Engineer: What surface does this minibinder cover?

Analyst: It covers a helix and the neighboring strands and loops of a bacterial thiamine pyrophosphate enzyme N-terminal TPP-binding domain-containing protein. The structures are predictions, and every binding outcome is computed from them rather than measured.

Engineer: The target sequence is: MKAAEAIIQCLQEEKVKIVFGYPGVPVGPLYEALRKSGIEHILVRHEQASGHSASGYARATRSIGVCIATSGPGAINLITGIATAYADSIPMIAITGQVRTDLIGKDVFQEADIIGATDSFTKHSYLVKDAKDIPRIMKEAFYIAKTGRPGPALVDIPLDIQNTEIEFEYPSE

The starting binder, our first reference, is: MKKFEEMTQKEQENYIFYRLMGIDYENPENVTESTYEVMEAIKSDFDSDEEFVKFWGAIIQKADKENQ

This is the structural model for those sequences.
């Protein structure tokens, strides 16, 4: 399956029912997979609302909140929601699109170092460099977000990684 | 305390506000300017308070039912 489909299947394995987000080209494959999944996608009008709504959902339902943003300014607009969730110990998964792996670090259009930008406001942040790591990374992100002092975890997924074919197996532990 | 479906529209809006912010009704002094800024961001997705209440009310009631 495509890595974008694998990410959505990880959300299904974690029993995620609802995702808040605003689409963009760097998250196109994720949104196509989400559209087919039966998970409810709430289209926000701005990415800042995505993070705040995901954390509000987690507070109100005593579950984990999930938000998605595109790369660059879209990902940066999640920071207020991530920082608030961190300060309030709210479990949240933030999924961001990223430029292709061969373009990272070249200051290209819509590139942002979201990992560096959120380091102080996440329990852990992942840049997915190999599509085969997705089941492990997603399992770890959910575990970290929910356990100990709850808080946000971020998973940054390059566009070429989203389109890579993988064998899917979700870890039991 | 009233059941959610017995509340007026204004009472439902207030109940949802405290639930989304994680603030106890008995401690309204914990509401700050930043609390209102976060709520305005969440409300920005809705054209009316009625739509806001309909959407978030359904989510909260479903969660309460499943947690009983």
């Amino acid at each position: 399956m495509k890595a974008a489909e694998a990410i959505i299947q990880c959300l299904q394995e974690e029993k995620v029912k609802i995702v808040f987000g605003y689409p963009g080209v760097p998250v196109g494959p994720l949104y196509e997979a989400l559209r087919k999944s039966g998970i409810e996608h709430i289209l926000v009008r701005h990415e800042q609302a995505s993070g705040h709504s995901a954390s509000g959902y987690a507070r109100a339902t005593r579950s984990i909140g999930v938000c998605i943003a595109t790369s660059g300014p879209g990902a940066i607009n999640l920071i207020t929601g991530i920082a608030t969730a961190y300060a309030d110990s709210i479990p949240m998964i933030a999924i961001t699109g990223q430029v292709r792996t061969d373009l990272i670090g070249k200051d290209v259009f819509q590139e942002a170092d979201i990992i560096g930008a959120t380091d102080s406001f996440t329990k852990h942040s992942y840049l997915v460099k190999d599509a085969k790591d997705i089941p492990r990374i997603m399992k770890e992100a959910f575990y970290i977000a929910k356990t100990g002092r709850p808080g946000p975890a971020l998973v940054d997924i390059p566009l070429d990684i989203q389109n890579t074919e993988i064998e899917f197996e979700y870890p039991s532990e | 305390m009233k059941k959610f479906e017995e509340m007026t529209q204004k009472e439902q809006e207030n109940y949802i506000f405290y639930r989304l912010m994680g603030i106890d009704y008995e401690n309204p002094e914990n509401v700050t300017e930043s609390t209102y800024e976060v709520m305005e961001a969440i409300k920005s997705d809705f054209d009316s308070d009625e739509e806001f209440v309909k959407f978030w009310g359904a989510i909260i009631q479903k969660a309460d039912k499943e947690n009983q």

What comes of mutating the binder's methionine 21 to phenylalanine and valine 38 to isoleucine?

Analyst: Met21, in helix 1, only grazes target Arg59, while Val38, in helix 2, rests on target His52. The pair is computed to be neutral, so the reference stays. Both new side chains meet His52, but binder Ala41, Ile42 and Ile60 lose packing, which may offset the gain.

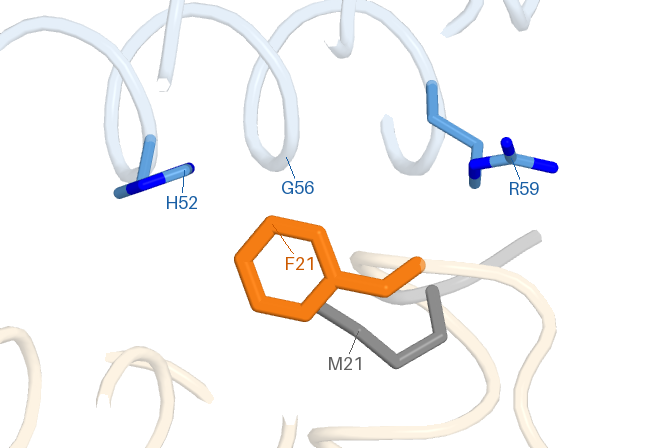
Methionine 21 to phenylalanine near target His52, Gly56 and Arg59, with the old side chain gray, the new one orange and the target blue. Each close-up shows one of several predicted models, with close polar atoms joined by dashes; the text goes by what most predictions agree on, which may be fewer bonds.

Engineer: And leucine 20 to methionine with methionine 21 to phenylalanine?

Analyst: Leu20, in helix 1, lies against target Gly56 and hydrogen-bonds through its backbone to target Arg59, which Met21 brushes. This variant is computed to be favorable and becomes the reference. Met20 keeps those contacts, and Phe21 covers target His52 and Gly56. Glycine leaves a shallow spot that flexible methionine and a flat ring may fit well, though neither mutation is isolated.

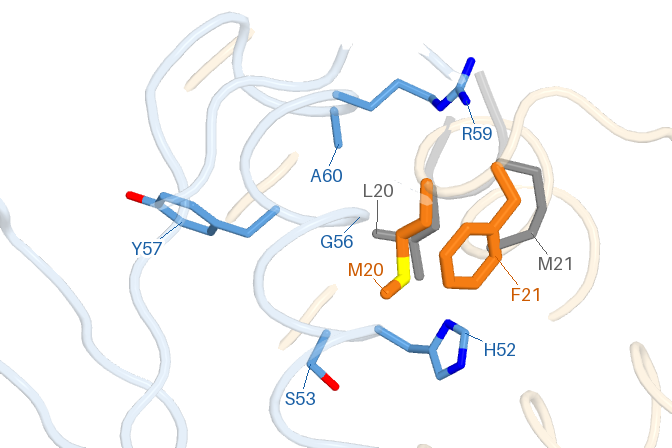
Leucine 20 to methionine and methionine 21 to phenylalanine, near target His52, Gly56 and Arg59.

Engineer: What about phenylalanine 21 to threonine with asparagine 67 to leucine?

Analyst: Phe21 covers that spot, and Asn67, in helix 3, hardly reaches target Thr61 and Arg62. The result is computed to be neutral, and neither is kept. Thr21 only skims target Arg59, while Leu67 leans on Arg62, possibly trading one patch of packing for another.

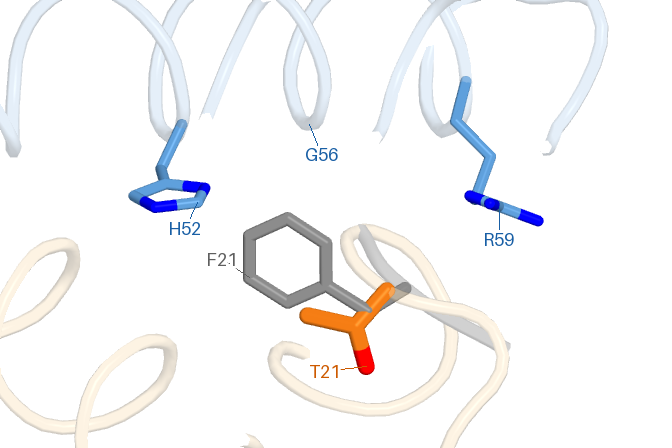
Phenylalanine 21 to threonine, near target His52, Gly56 and Arg59.

Engineer: Phenylalanine 55 to isoleucine with isoleucine 60 to tyrosine?

Analyst: In helix 3, Phe55 sits on the target's strand residues Ile18 and Ile42, and Ile60 grazes target Ala60. The variant is computed to be strongly unfavorable, with no reliable placement on the target. Lost aromatic packing, crowding by tyrosine, or both could be responsible.

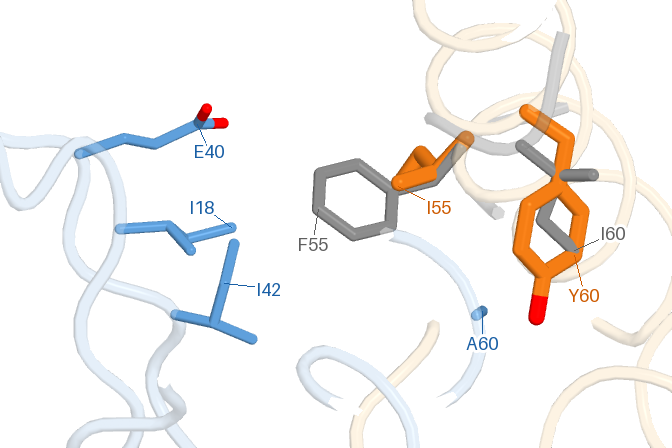
Phenylalanine 55 to isoleucine and isoleucine 60 to tyrosine, overlaid on the reference pose near target Ile18, Ile42 and Ala60.

Engineer: How does aspartate 45 to lysine fare?

Analyst: Asp45, in helix 2, touches target Val44 and hydrogen-bonds to the backbone of target Arg45. Lysine is computed to be highly unfavorable and leaves the binder's position uncertain. It cannot accept a hydrogen bond as aspartate does, and its length and positive charge probably suit this loop poorly.

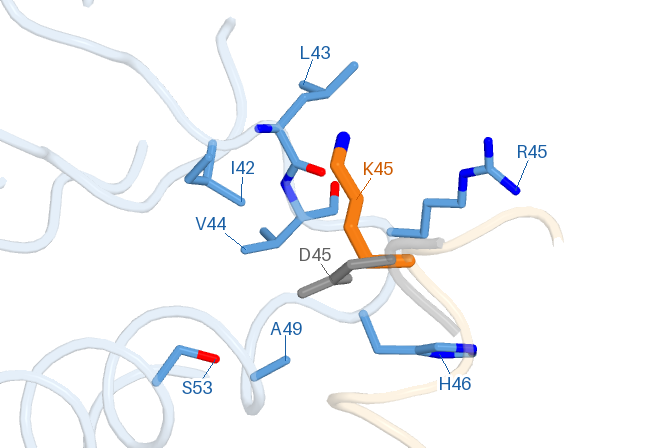
Aspartate 45 to lysine, overlaid on the reference pose near target Val44 and Arg45.

Engineer: And aspartate 47 to tyrosine?

Analyst: Asp47, in a binder loop, forms a salt bridge with target Arg45. The mutation is computed to be neutral, so aspartate stays. Tyrosine finds no lasting contact, suggesting that the bridge adds little, as is common when water competes for the charges.

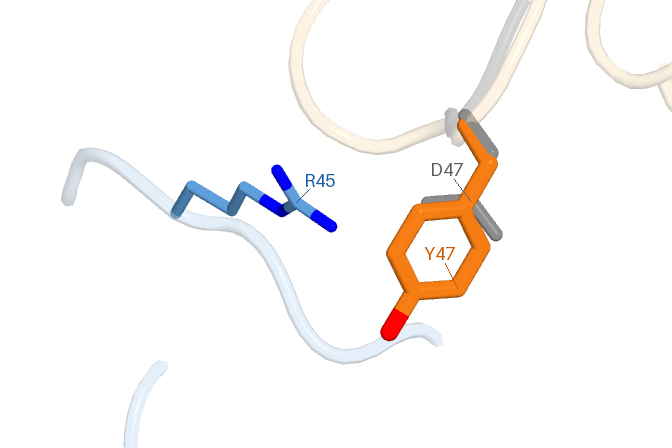
Aspartate 47 to tyrosine, near target Arg45.

Engineer: What about methionine 20 to tyrosine?

Analyst: Met20 lies on target Gly56, its backbone bonded to target Arg59. Tyrosine is computed to be strongly unfavorable, and no dependable bound arrangement emerges. Its rigid ring is probably too bulky for a space that accepts leucine or methionine.

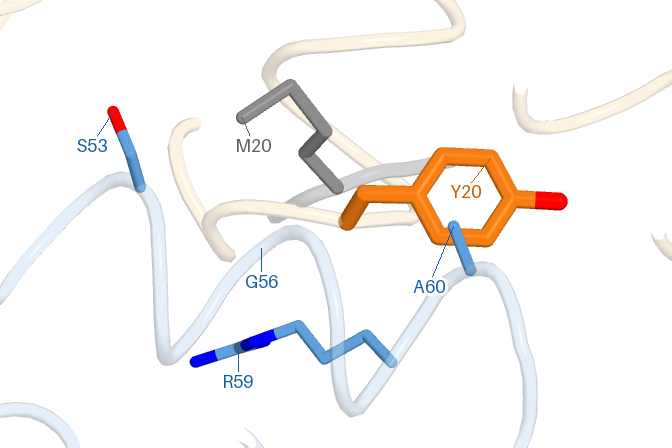
Methionine 20 to tyrosine, near target Gly56, Arg59 and Ala60.

Engineer: Serine 44 to aspartate?

Analyst: Ser44, in helix 2, hydrogen-bonds to target His46. Aspartate is computed to be favorable and joins the reference. It keeps that bond, packs against His46 and adds a hydrogen bond from its backbone to target Arg45. A negative side chain plausibly suits a loop bearing arginine and histidine.

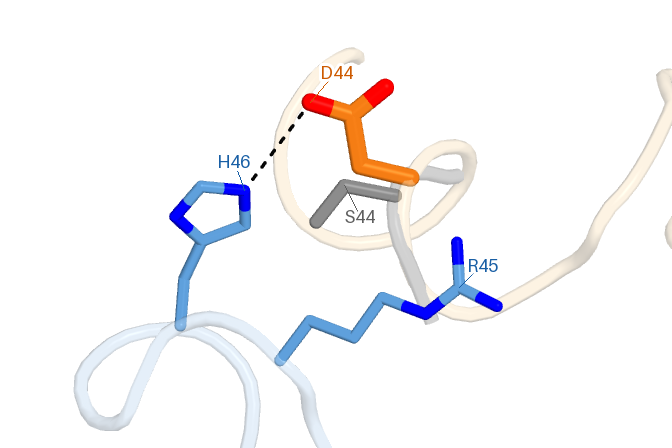
Serine 44 to aspartate, near target Arg45 and His46.

Engineer: How about aspartate 45 to glycine?

Analyst: Asp45 still meets target Val44 and the backbone of target Arg45. Glycine is computed to be unfavorable and is dropped. It bonds to Arg45 backbone to backbone, but the Val44 packing disappears and contacts shift along helices 1 and 2. Its flexibility may also loosen the helix.

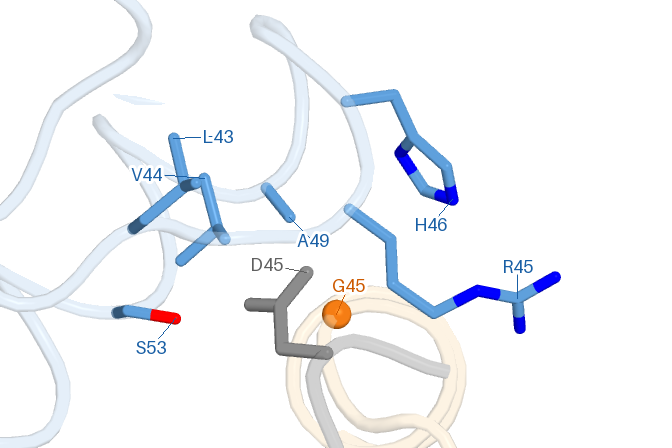
Aspartate 45 to glycine, near target Val44, Arg45 and His46.

Engineer: And alanine 41 to methionine?

Analyst: Ala41, in helix 2, touches target His46. This mutation is computed to be favorable and is carried forward. Methionine reaches target Gln48 as well as His46, likely filling space that alanine leaves open.

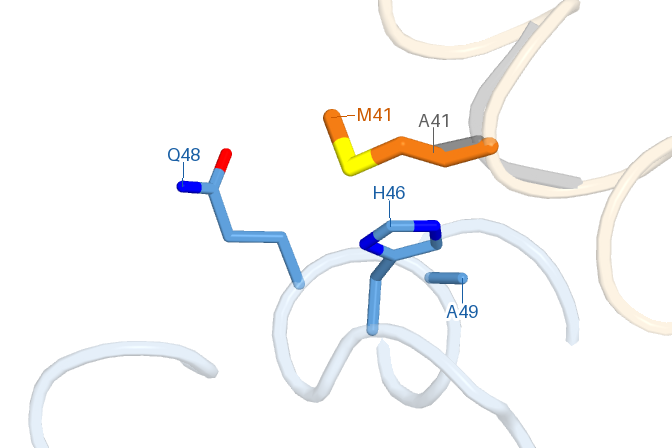
Alanine 41 to methionine, near target His46, Gln48 and Ala49.

Engineer: What does isoleucine 42 to glutamine do?

Analyst: The binder's Ile42, in helix 2, rests against target His52. Glutamine is computed to be unfavorable, so isoleucine remains. Gln42 turns to target Ser53, touching it and forming a hydrogen bond. That bond apparently fails to repay the lost His52 packing and the cost of taking an amide out of water.

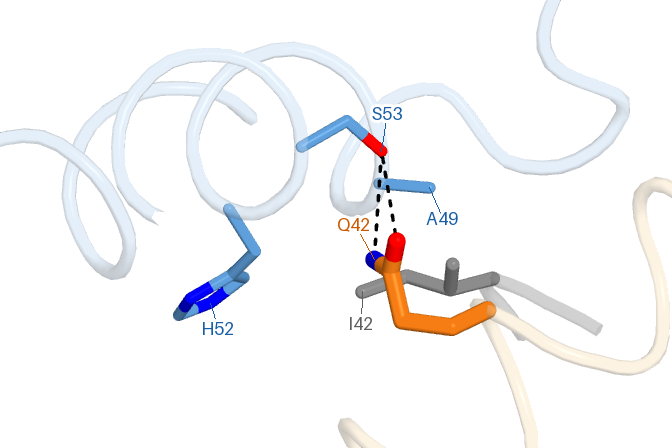
Isoleucine 42 to glutamine, near target Ala49, His52 and Ser53.

Engineer: Methionine 41 to tryptophan with isoleucine 42 to histidine?

Analyst: Met41 spans target His46 and Gln48, and binder Ile42 meets target His52. Together the mutations are computed to be strongly unfavorable. Both rings add contact with target Ala49, and His42 bonds to target Ser53, while binder Asn67 loses a bond to the backbone of target Thr61. These contacts hardly explain so large a drop, though crowding or a buried polar ring might.

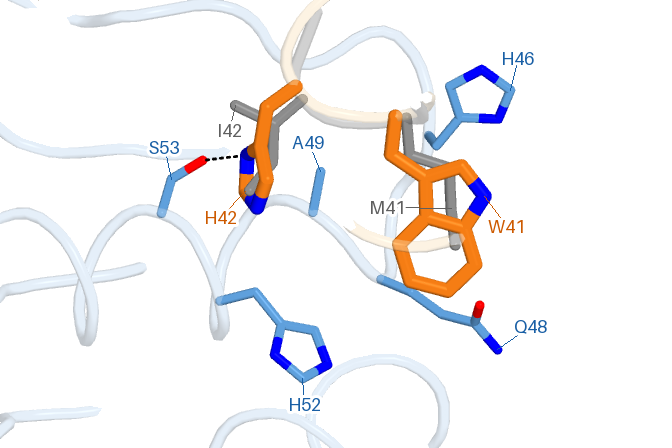
Methionine 41 to tryptophan and isoleucine 42 to histidine, near target His46, Ala49, His52 and Ser53.

Engineer: What about valine 38 to isoleucine with isoleucine 59 to arginine?

Analyst: Val38 touches target His52, and Ile59, in helix 3, lies on target Tyr57. The pair is computed to be favorable, giving a new reference. Ile38 stays on His52, the binder's new Arg59 forms a salt bridge with target Glu40, and binder Arg19 gains packing on target Ala60. The charge pair is a plausible reason, since Ile38 appears in an earlier neutral variant, but neither mutation is seen alone.

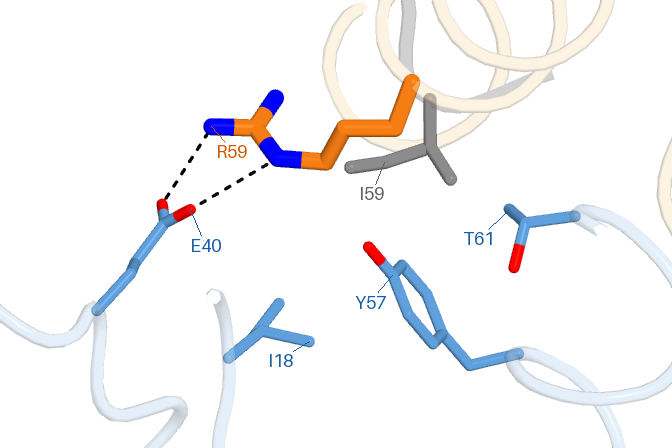
Isoleucine 59 to arginine, near target Glu40 and Tyr57.

Engineer: And methionine 20 to tyrosine with aspartate 44 to serine?

Analyst: Met20 covers target Gly56, while Asp44 engages target Arg45 and His46. This variant is computed to be highly unfavorable, with no trustworthy placement. It combines a previously costly ring with the reversal of a favorable mutation, so both may contribute.

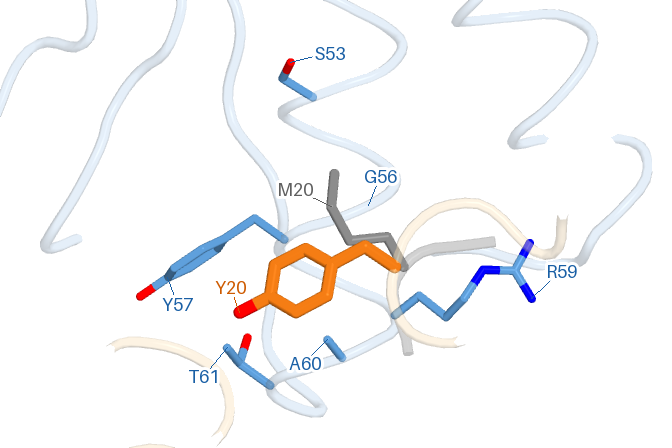
Methionine 20 to tyrosine, near target Gly56, Tyr57, Arg59 and Ala60.

Engineer: What about methionine 20 to tyrosine alone in this reference?

Analyst: Met20 again starts on target Gly56, and the mutation is computed to be strongly unfavorable. Tyr20 lies on target Arg59 and Ala60 instead. Despite some new packing elsewhere, binder Arg19 loses its hold on Ala60, and binder Trp56 leaves target Phe20. The ring seems to displace its neighbors for lack of room.

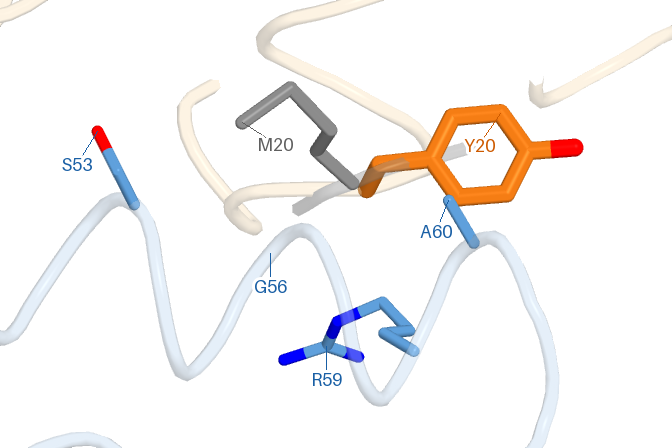
Methionine 20 to tyrosine, near target Ser53, Gly56, Arg59 and Ala60.

Engineer: Which design is best overall?

Analyst: The current reference, carrying Met20, Phe21, Ile38, Met41, Asp44 and Arg59, is computed to be far more favorable than the start. Its sequence is: MKKFEEMTQKEQENYIFYRMFGIDYENPENVTESTYEIMEMIKDDFDSDEEFVKFWGARIQKADKENQ

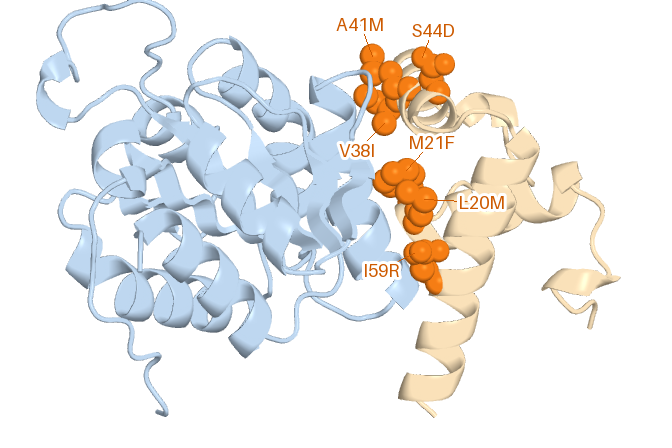
The final complex, with the target pale blue, the binder pale orange and side chains that differ from the start as orange spheres.

Engineer: What does this target want from a binder?

Analyst: Along the target helix, the predictions favor nonpolar side chains of fitting size: flexible methionine at binder position 20 over Gly56, methionine at 41 reaching His46 and Gln48, and isoleucine at 42 on His52. Binder Phe21 and Ile38 also meet His52, though those positions seem more tolerant. Beside the target loop from Val44 to His46, aspartates are favored at binder positions 44 and 45, while the charge at 47 appears dispensable.

In helix 3, the favored design keeps Phe55 on target Ile18 and Ile42, and Trp56 on target Phe20 and Tyr57. Its Arg59 and Glu66 pair with target Glu40 and Lys17, although no variant isolates any of these helix 3 residues. The predictions argue against tyrosine at 20, glutamine at 42, and lysine or glycine at 45, as well as the binder combinations Trp41 with His42 and Ile55 with Tyr60.